Engineer: The target is a ferritin-like domain-containing protein from Jatrophihabitans sp., possibly just one domain of it.

Target sequence: MGDEDMDVEAVRKQLSVAVSQQLGSMVSLTVLAGSLRGAAYVGLKLRLREFAVAEVTDTERLVEMFCALGGQLQPMEVPPPPSTDSATALKEFIERDKQVMASLHAVIPHSGQEPQSEALEHLVEHVLLRKQEQLDFLLLAQD

Starting minibinder: MEDSDFAKKLYDLFISLIKEAKNGKLSEKDIEKYVKEELKKIFEDNGDDDDDYVEFFVTILLRIVAIFKRHS

Here is the predicted structure of the unmutated complex.
Amino acid sequence: MGDEDMDVEAVRKQLSVAVSQQLGSMVSLTVLAGSLRGAAYVGLKLRLREFAVAEVTDTERLVEMFCALGGQLQPMEVPPPPSTDSATALKEFIERDKQVMASLHAVIPHSGQEPQSEALEHLVEHVLLRKQEQLDFLLLAQD
Amino acid sequence: MEDSDFAKKLYDLFISLIKEAKNGKLSEKDIEKYVKEELKKIFEDNGDDDDDYVEFFVTILLRIVAIFKRHS
């Protein structure tokens, strides 16, 4: 495998892990958007709905790319039910999503320089940027 | 309904629907009907009967289920 070519087997393996985690994160975020209660969380709930839609869209794209690369979708990494304490539930989601970001980032070194590799890198970087923006917002909401 | 019960019910619905989508036995129309009925119950039991709010979660949950159904 040359430096210019994607290491397709390594990409499939790393992306399989990342997609399994992303599926779980998408579900967890959407449940959180629906389940947070109280006046202190009204503004946060509206933003979580926007984030959930974005994460579903990104998940659709990641799965399509994974399957186009010959990947077979593995079981979702099932998230735990959200904590009954809203602040704890947010903190736990943030920590799991950081793990998803690390798994997505681990895909990039296995790509090459050909157009298909550029498309993969661009998609992964787009998802990472969106997650970082969401994470920054959530960390500011956590006083 | 207590907040802890609501969150758990919503979570359990999502997980159960994902399992049913992977099973592949229910049609898309049967899934849609079930999702609408169950979400409405969960939100009404929690004192939320805002139809737009419920419809948002119906729409997004159906998109999520479709990912699993299409690729299983």
């Amino acid at each position: 495998m040359g430096d210019e070519d994607m290491d397709v087997e390594a990409v499939r393996k790393q992306l399989s892990v990342a997609v399994s985690q992303q599926l779980g994160s998408m579900v967890s975020l959407t449940v959180l958007a629906g389940s947070l209660r109280g006046a202190a969380y009204v503004g946060l709930k509206l933003r979580l709905r926007e984030f959930a839609v974005a994460e579903v869209t990104d998940t659709e794209r990641l799965v399509e790319m994974f399957c186009a690369l010959g990947g077979q979708l593995q079981p979702m990494e099932v998230p735990p039910p959200p904590s009954t304490d809203s602040a704890t539930a947010l903190k736990e989601f943030i920590e799991r999503d950081k793990q998803v970001m690390a798994s997505l980032h681990a895909v990039i070194p296995h790509s090459g320089q050909e157009p298909q590799s550029e498309a993969l890198e661009h998609l992964v970087e787009h998802v990472l940027l969106r997650k970082q923006e969401q994470l920054d917002f959530l960390l500011l909401a956590q006083d | 309904m207590e907040d802890s019960d609501f969150a758990k019910k919503l979570y359990d619905l999502f997980i159960s629907l994902i399992k049913e989508a992977k099973n592949g036995k229910l049609s898309e129309k049967d899934i849609e009907k079930y999702v609408k009925e169950e979400l409405k119950k969960i939100f009404e039991d929690n004192g939320d009967d805002d139809d737009d709010y419920v419809e948002f979660f119906v729409t997004i949950l159906l998109r999520i289920v479709a990912i699993f159904k299409r690729h299983s």

Analyst: Nothing here is measured in an assay: the structures and all effects on binding are a model's predictions.

Engineer: The first mutant combines L10V and F56A. Binder Leu10, in helix 1, rests against target Val31 and Gly34, and Phe56, in helix 3, against target Arg49 and Val53. What happens?

Analyst: Predicted affinity falls sharply, so the starting design remains the incumbent. Val10 keeps only Val31, Ala56 has no lasting contact, and the pose shifts. Shrinking hydrophobic side chains on both helices probably leaves too little to seat the binder.

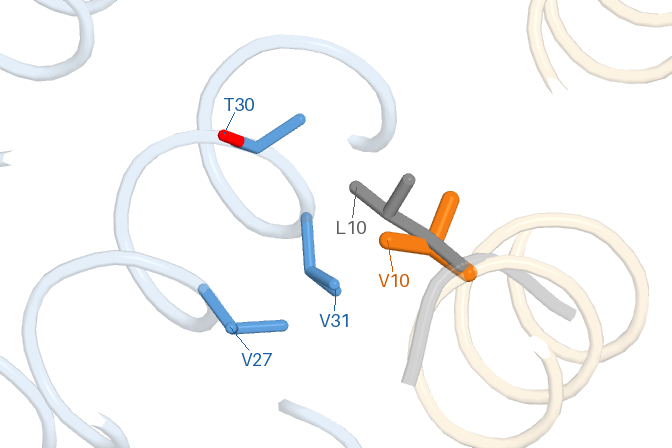
L10V near target Val27, Thr30 and Val31, with the old binder overlaid on the new pose: old side chain gray, new orange, target residues blue. The close-ups each come from a single predicted structure, whose polar contacts are dashed; the text follows the consensus of the predictions, so the two can differ.

Engineer: What about D3W with H71M? Binder Asp3 touches target Arg37, while His71, at the far end, meets target Val63 and Cys67.

Analyst: Predicted affinity falls. Trp3 spreads over target residues including Leu32, Leu36 and Thr84, and hydrogen-bonds to the Ser83 backbone. Met71 moves to target Leu23 and Leu73. The added contacts don't explain the decline.

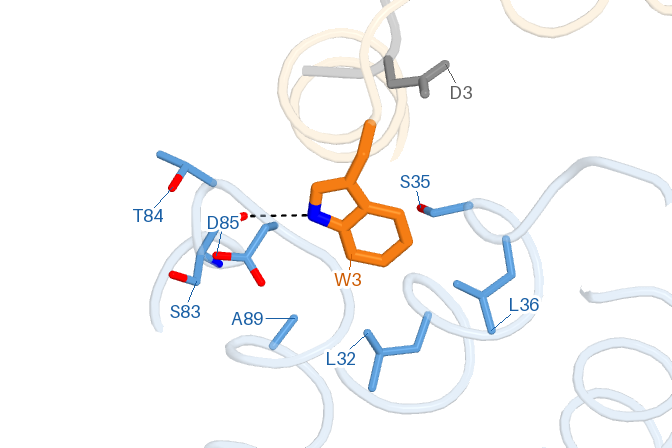
D3W among target Leu32, Leu36, Ser83 and Thr84.

Engineer: Take D3A, D48I and F56D. Besides the Asp3 and Phe56 contacts, this affects a salt bridge from the binder's loop residue Asp48 to target Arg37.

Analyst: The drop in predicted affinity is large. Ala3 and Ile48 only graze the target. Asp56 pairs with target Arg49 but leaves Val53, and that charge pair may be a poor replacement for a ring's broad packing, though the three changes can't be separated here.

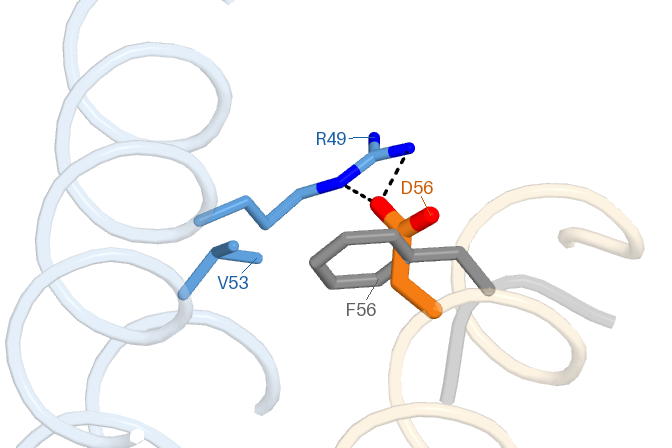
F56D beside target Arg49 and Val53.

Engineer: How do F6T and A7W fare? Binder Phe6 covers target Gly34, Ser35 and Arg37, and Ala7 just brushes target Val31, Ser35 and Pro82.

Analyst: They lower predicted affinity. Thr6 retains only Ser35, while Trp7 lies against target Val31, Pro81 and Pro82. Perhaps the new ring fails to make up for the lost one, or crowds a spot suited to alanine.

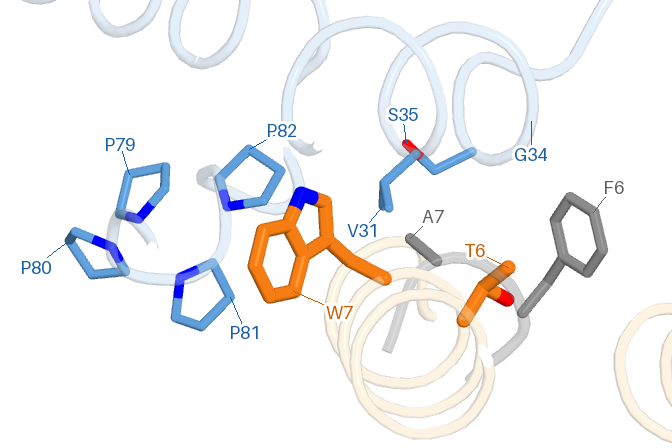
A7W and F6T near target Val31, Gly34, Ser35, Pro81 and Pro82.

Engineer: Consider S4P, Y11A and R63Q. Binder Ser4 touches target Thr84. Tyr11 lines the target's loop from Pro79 to Pro82, hydrogen-bonding to the Pro79 backbone. Arg63 contacts target Val56, hydrogen-bonds to Thr57 and forms a salt bridge with Glu60.

Analyst: Predicted affinity falls a long way. Pro4 loses its contact, Ala11 hardly reaches the loop, and Gln63 keeps only Val56. Rings pack well against prolines, so losing Tyr11 is a plausible cause, but the lost polar bonds at 63 or a proline in helix 1 could contribute.

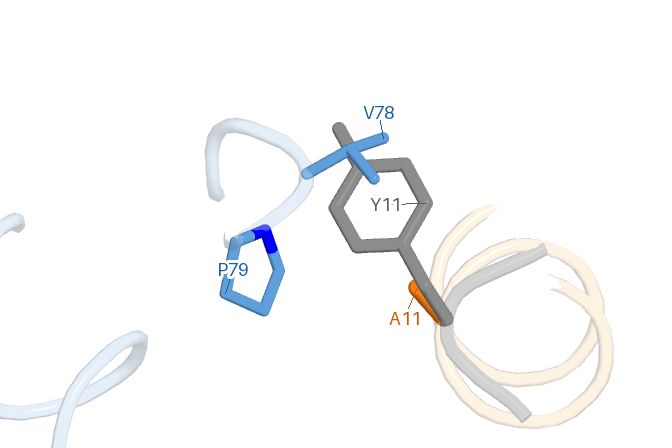
Y11A by target Val78 and Pro79, with the old binder overlaid on the new pose.

Engineer: And L10N, F14L and F57I? Binder Leu10 meets target Val31 and Gly34; Phe14 meets Val27, Thr30 and Val31; Phe57 meets Thr30, Ala33, Gly34 and Arg49.

Analyst: Predicted affinity declines steeply. Asn10 and Ile57 scarcely touch the target, and Leu14 gives up Val31. Small target side chains make this a shallow, largely nonpolar surface, and thinning its cover in three places at once probably costs too much.

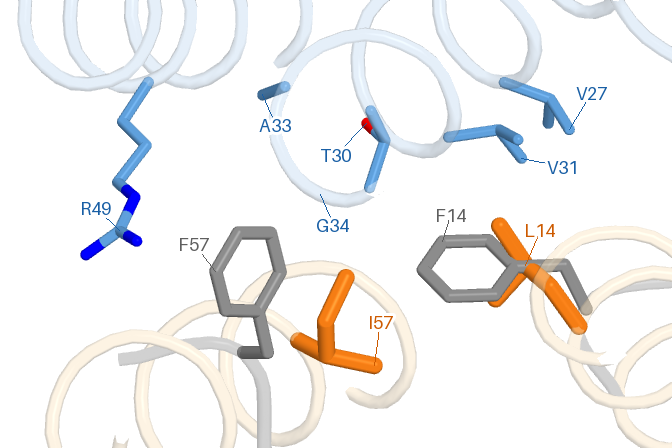
F14L and F57I facing target Val27, Thr30, Val31, Ala33, Gly34 and Arg49.

Engineer: What of D48I, Y53W and R70K? Binder Asp48 pairs with target Arg37. Tyr53 leans on target Arg49 and hydrogen-bonds to Lys45 and the Gly34 backbone. Arg70 has no stable partner.

Analyst: Predicted affinity is about level, and the incumbent stays. Trp53 trades the hydrogen bonds for packing against target Ala33, Lys45 and Arg49. Ile48 and Lys70 make only glancing contact, while binder Asp52 gains a salt bridge to Arg49. The lost bonds seem replaceable.

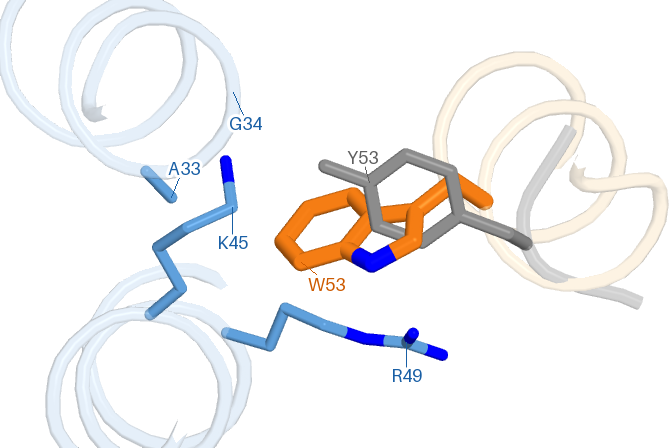
Y53W among target Ala33, Gly34, Lys45 and Arg49.

Engineer: Suppose Y53W comes with Y11H instead, changing the tyrosine by target Lys45 and the one along the target's proline loop.

Analyst: Predicted affinity rises, and both substitutions enter the new incumbent. His11 keeps the Pro79 backbone bond and touches target Val31, Pro80 and Pro81. Trp53 covers target Ala33, Gly34, Lys45 and Arg49, and the Asp52 bridge reappears. The smaller ring may fit better between helix and loop, but neither substitution appears alone, so the credit is shared.

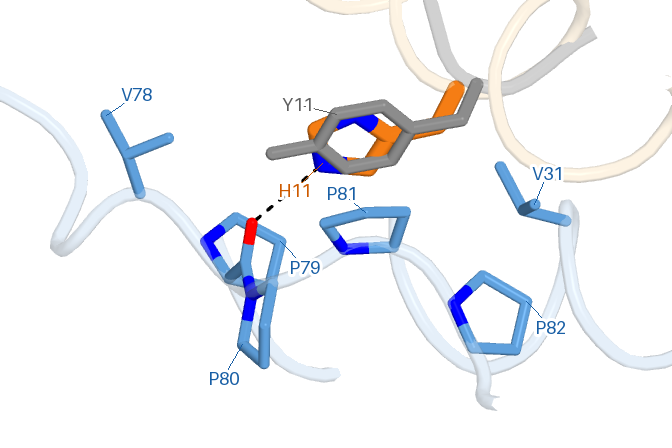
Y11H between target Val31 and the loop from Val78 to Pro82.

Engineer: On that background, what do D5N and H71Y do? Binder Asp5 has no regular contact, and His71 now meets target Val63, Cys67 and Leu73.

Analyst: They leave predicted affinity roughly unchanged and aren't kept. Asn5 stays off the target, and Tyr71 holds Val63 and Cys67. Either ring apparently serves there.

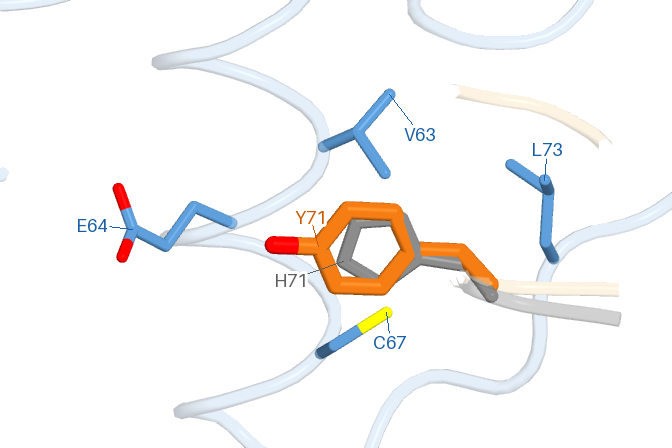
H71Y near target Val63, Glu64, Cys67 and Leu73.

Engineer: Now F57W, I67K and R70S. In the incumbent, Phe57 sits against target Thr30 and Gly34, Ile67 against Met26, Thr59, Glu60 and Val63, and Arg70 pairs with target Glu64.

Analyst: Predicted affinity plunges. The binder can't be placed reliably, so there are no new contacts to read. Tryptophan may be too bulky against the target helix, or lysine may bring a charge into a partly hydrophobic site.

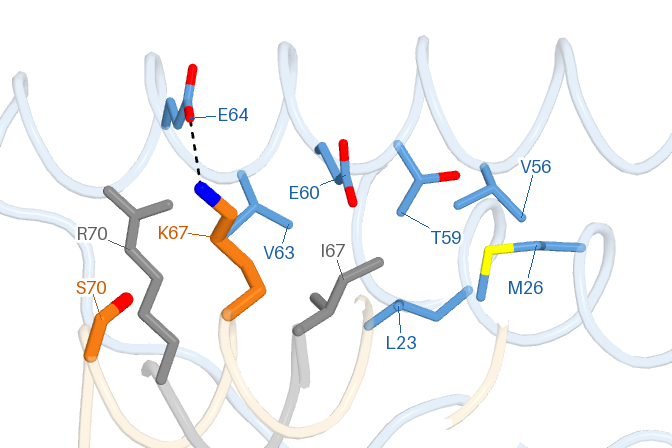
I67K and R70S with target Met26, Thr59, Glu60, Val63 and Glu64.

Engineer: What follows from I15Q, F56H and I60V? Binder Ile15 touches target Val78, Phe56 touches Arg49, and Ile60 nestles among Thr30, Ala52, Val53 and Val56.

Analyst: A fall in predicted affinity. Gln15 and His56 keep their partners, but Val60 reaches only Thr30. Isoleucine's extra carbon may be needed to fill that hollow, although the other two positions also become more polar.

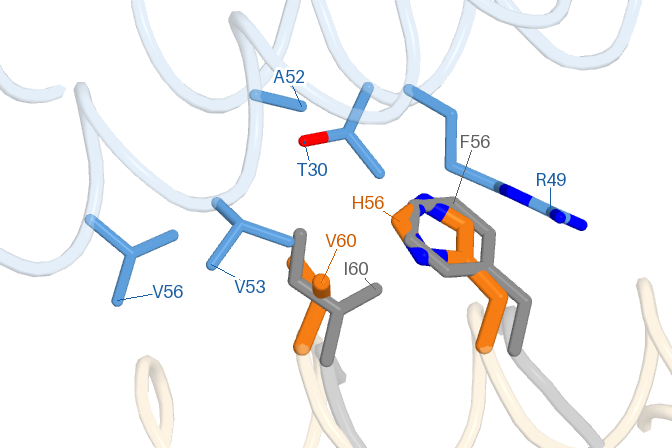
I60V and F56H near target Thr30, Arg49, Ala52, Val53 and Val56.

Engineer: How about F68N and R70D? Binder Phe68 rests on target Leu23 and Met76, and Arg70 has its bridge to target Glu64.

Analyst: Predicted affinity holds about steady, with no change of incumbent. Asn68 only skims the target and Asp70 has no partner, while binder Lys22 gains a hydrogen bond to the target's Leu73 backbone. Both old side chains look dispensable, unless that bond compensates.

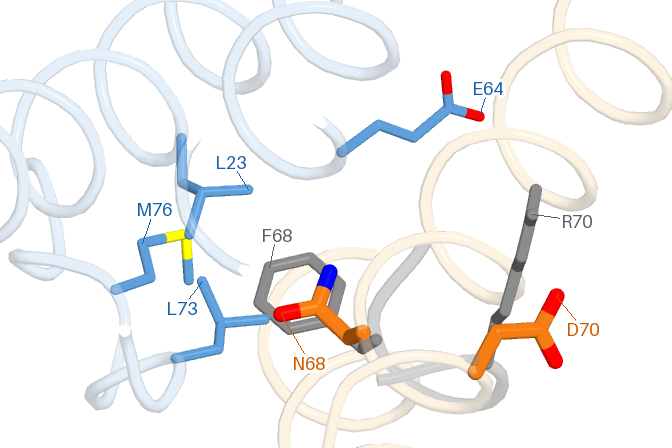
F68N and R70D near target Leu23, Glu64, Leu73 and Met76.

Engineer: Next come F6M, I18T and D52R. Binder Phe6 contacts target Ser35, Ile18 contacts Met76, and Asp52 pairs with Arg49.

Analyst: Predicted affinity falls heavily. All three replacements make only faint contact. Arg52 puts a positive charge beside target Arg49, and Thr18 offers Met76 less hydrophobic surface; either could matter, as could the change at 6.

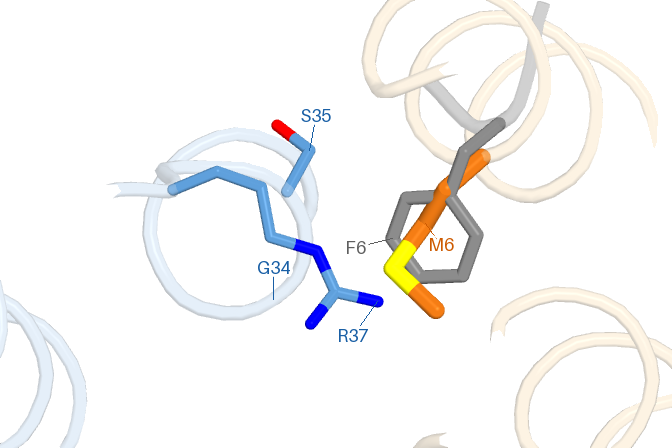
F6M beside target Gly34, Ser35 and Arg37.

Engineer: And R63Y with I64V? Binder Arg63 engages target Val56, Thr57 and Glu60, and Ile64 lies against Met26 and Val56.

Analyst: Down goes predicted affinity. Tyr63 still touches Val56 and hydrogen-bonds to Glu60, but lacks the charge and the Thr57 bond. Val64 loses Val56, and binder Ile60 and Ile67 each shed a contact, suggesting that helix 3 sits less snugly.

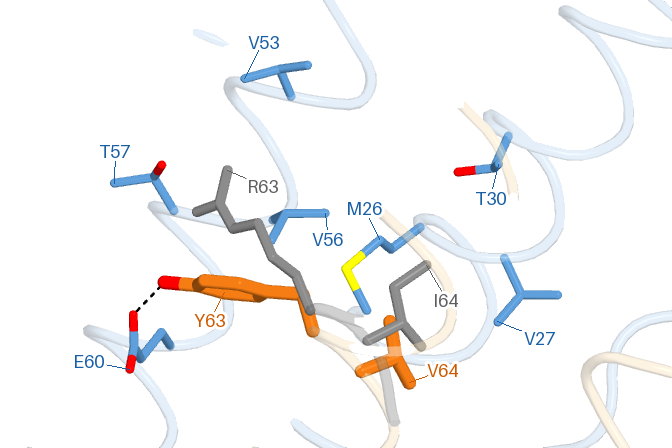
R63Y and I64V facing target Met26, Val56, Thr57 and Glu60.

Engineer: What about D3E, F57L and R63K? Binder Asp3 now only brushes target Arg37, Phe57 meets Thr30 and Gly34, and Arg63 has those same three partners.

Analyst: Predicted affinity barely moves, so the incumbent stands. Glu3 is off the target, Leu57 keeps Gly34, and Lys63 just grazes Val56. Arginine's specific bonds thus seem optional, though a positive charge near target Glu60 may still help.

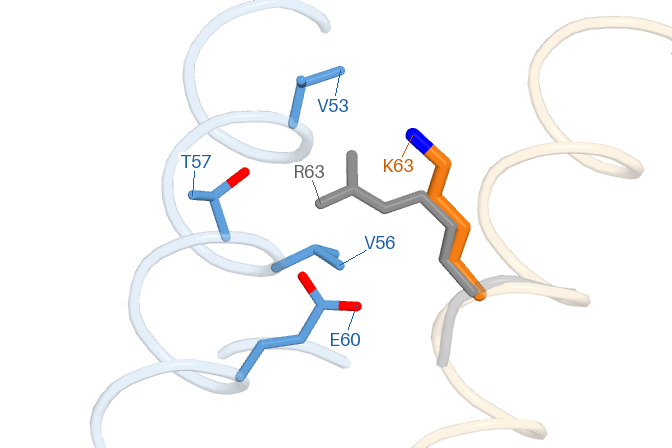
R63K near target Val53, Val56, Thr57 and Glu60.

Engineer: Take D5N, K22E and I64L. Binder Asp5 is clear of the target, Lys22 lightly touches target Pro75, and Ile64 meets Met26 and Val56.

Analyst: Predicted affinity rises, making this mutant the incumbent with all three substitutions. Glu22 settles against Pro75 and hydrogen-bonds to the target's Met76 backbone. Leu64 keeps both partners, and Asn5 touches nothing. A firmer hold on the loop or leucine's different shape could explain the gain, but neither is isolated.

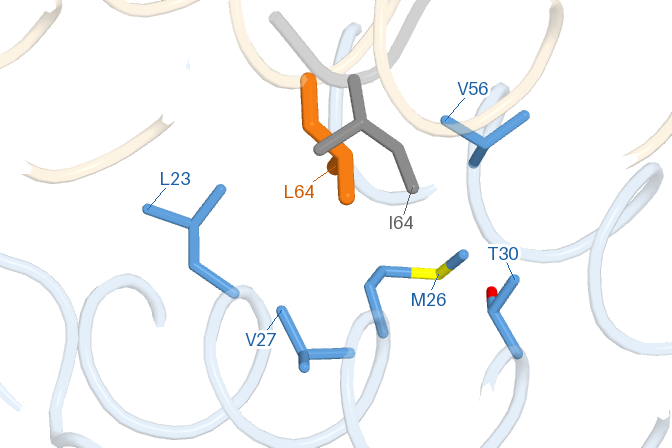
I64L among target Leu23, Met26, Val27, Thr30 and Val56.

Engineer: From there, what do F14M, I15V and H71Y give? Binder Phe14 covers target Val27 and Thr30, Ile15 covers Val78 and Pro79, and His71 covers Val63, Glu64 and Cys67.

Analyst: Much the same predicted affinity, and none is kept. Met14 and Tyr71 preserve those contacts, while Val15 shifts to target Met76 and Val78. Such conservative swaps seem tolerated.

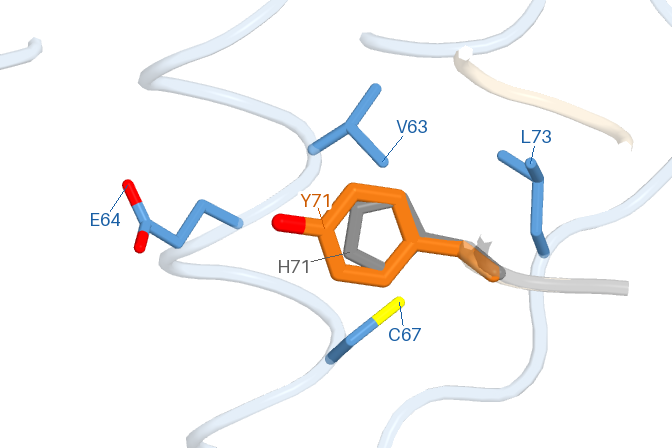
H71Y by target Val63, Glu64, Cys67 and Leu73.

Engineer: And F6L, D48I and H71Y? Binder Phe6 touches target Ser35, Asp48 bridges to Arg37, and His71 sits as before.

Analyst: Predicted affinity shows no real change. Leu6 keeps Ser35, and Tyr71 adds target Leu73. The salt bridges from binder positions 48 and 52 both disappear, so neither looks essential.

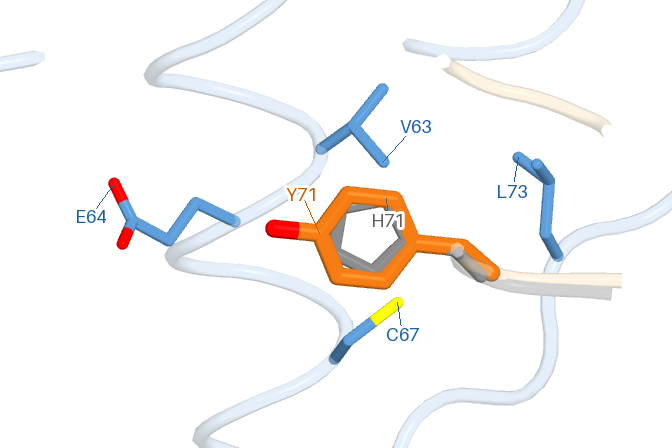
H71Y alongside target Val63, Glu64, Cys67 and Leu73.

Engineer: Which design is best overall?

Analyst: The incumbent, carrying D5N, Y11H, K22E, Y53W and I64L. Its predicted affinity exceeds the starting design's, and its interface is modelled with confidence.

Final sequence: MEDSNFAKKLHDLFISLIKEAENGKLSEKDIEKYVKEELKKIFEDNGDDDDDWVEFFVTILLRLVAIFKRHS

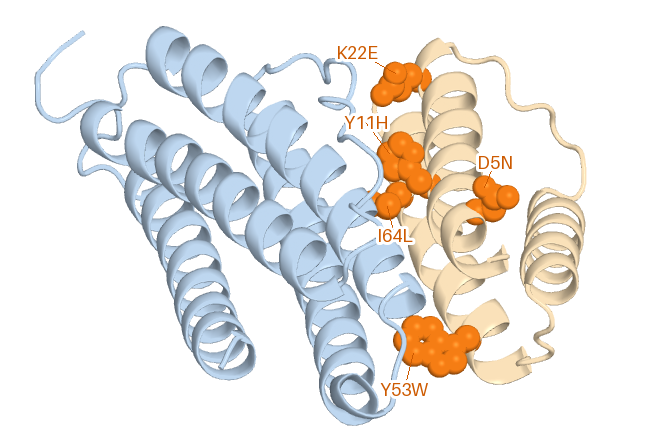
The final complex, with the target pale blue, the binder pale orange and the side chains that differ from the start as orange spheres.

Engineer: So what does this target want from a binder?

Analyst: The predictions favor broad hydrophobic cover, though every position is judged from combined substitutions. On binder helix 1, that means Leu10 and phenylalanine or methionine at 14 over target Val27 to Val31, with nonpolar residues at 15 and 18. For the target's loop, they favor a ring at 11 that bonds to the Pro79 backbone, as histidine does, and Glu22 at the Met76 backbone.

On helix 3, they favor Trp53 and Phe56 around target Arg49, phenylalanine or leucine at 57, and full-sized aliphatic residues at 60, 64 and 67, facing the target patch from Met26 and Thr30 to Val56 and Val63. Arginine or lysine suits 63, while 48, 68 and 70 appear flexible. They disfavor combinations that shrink the central hydrophobic residues or make them polar, put arginine at 52, or add tryptophan at 3, 7 or 57.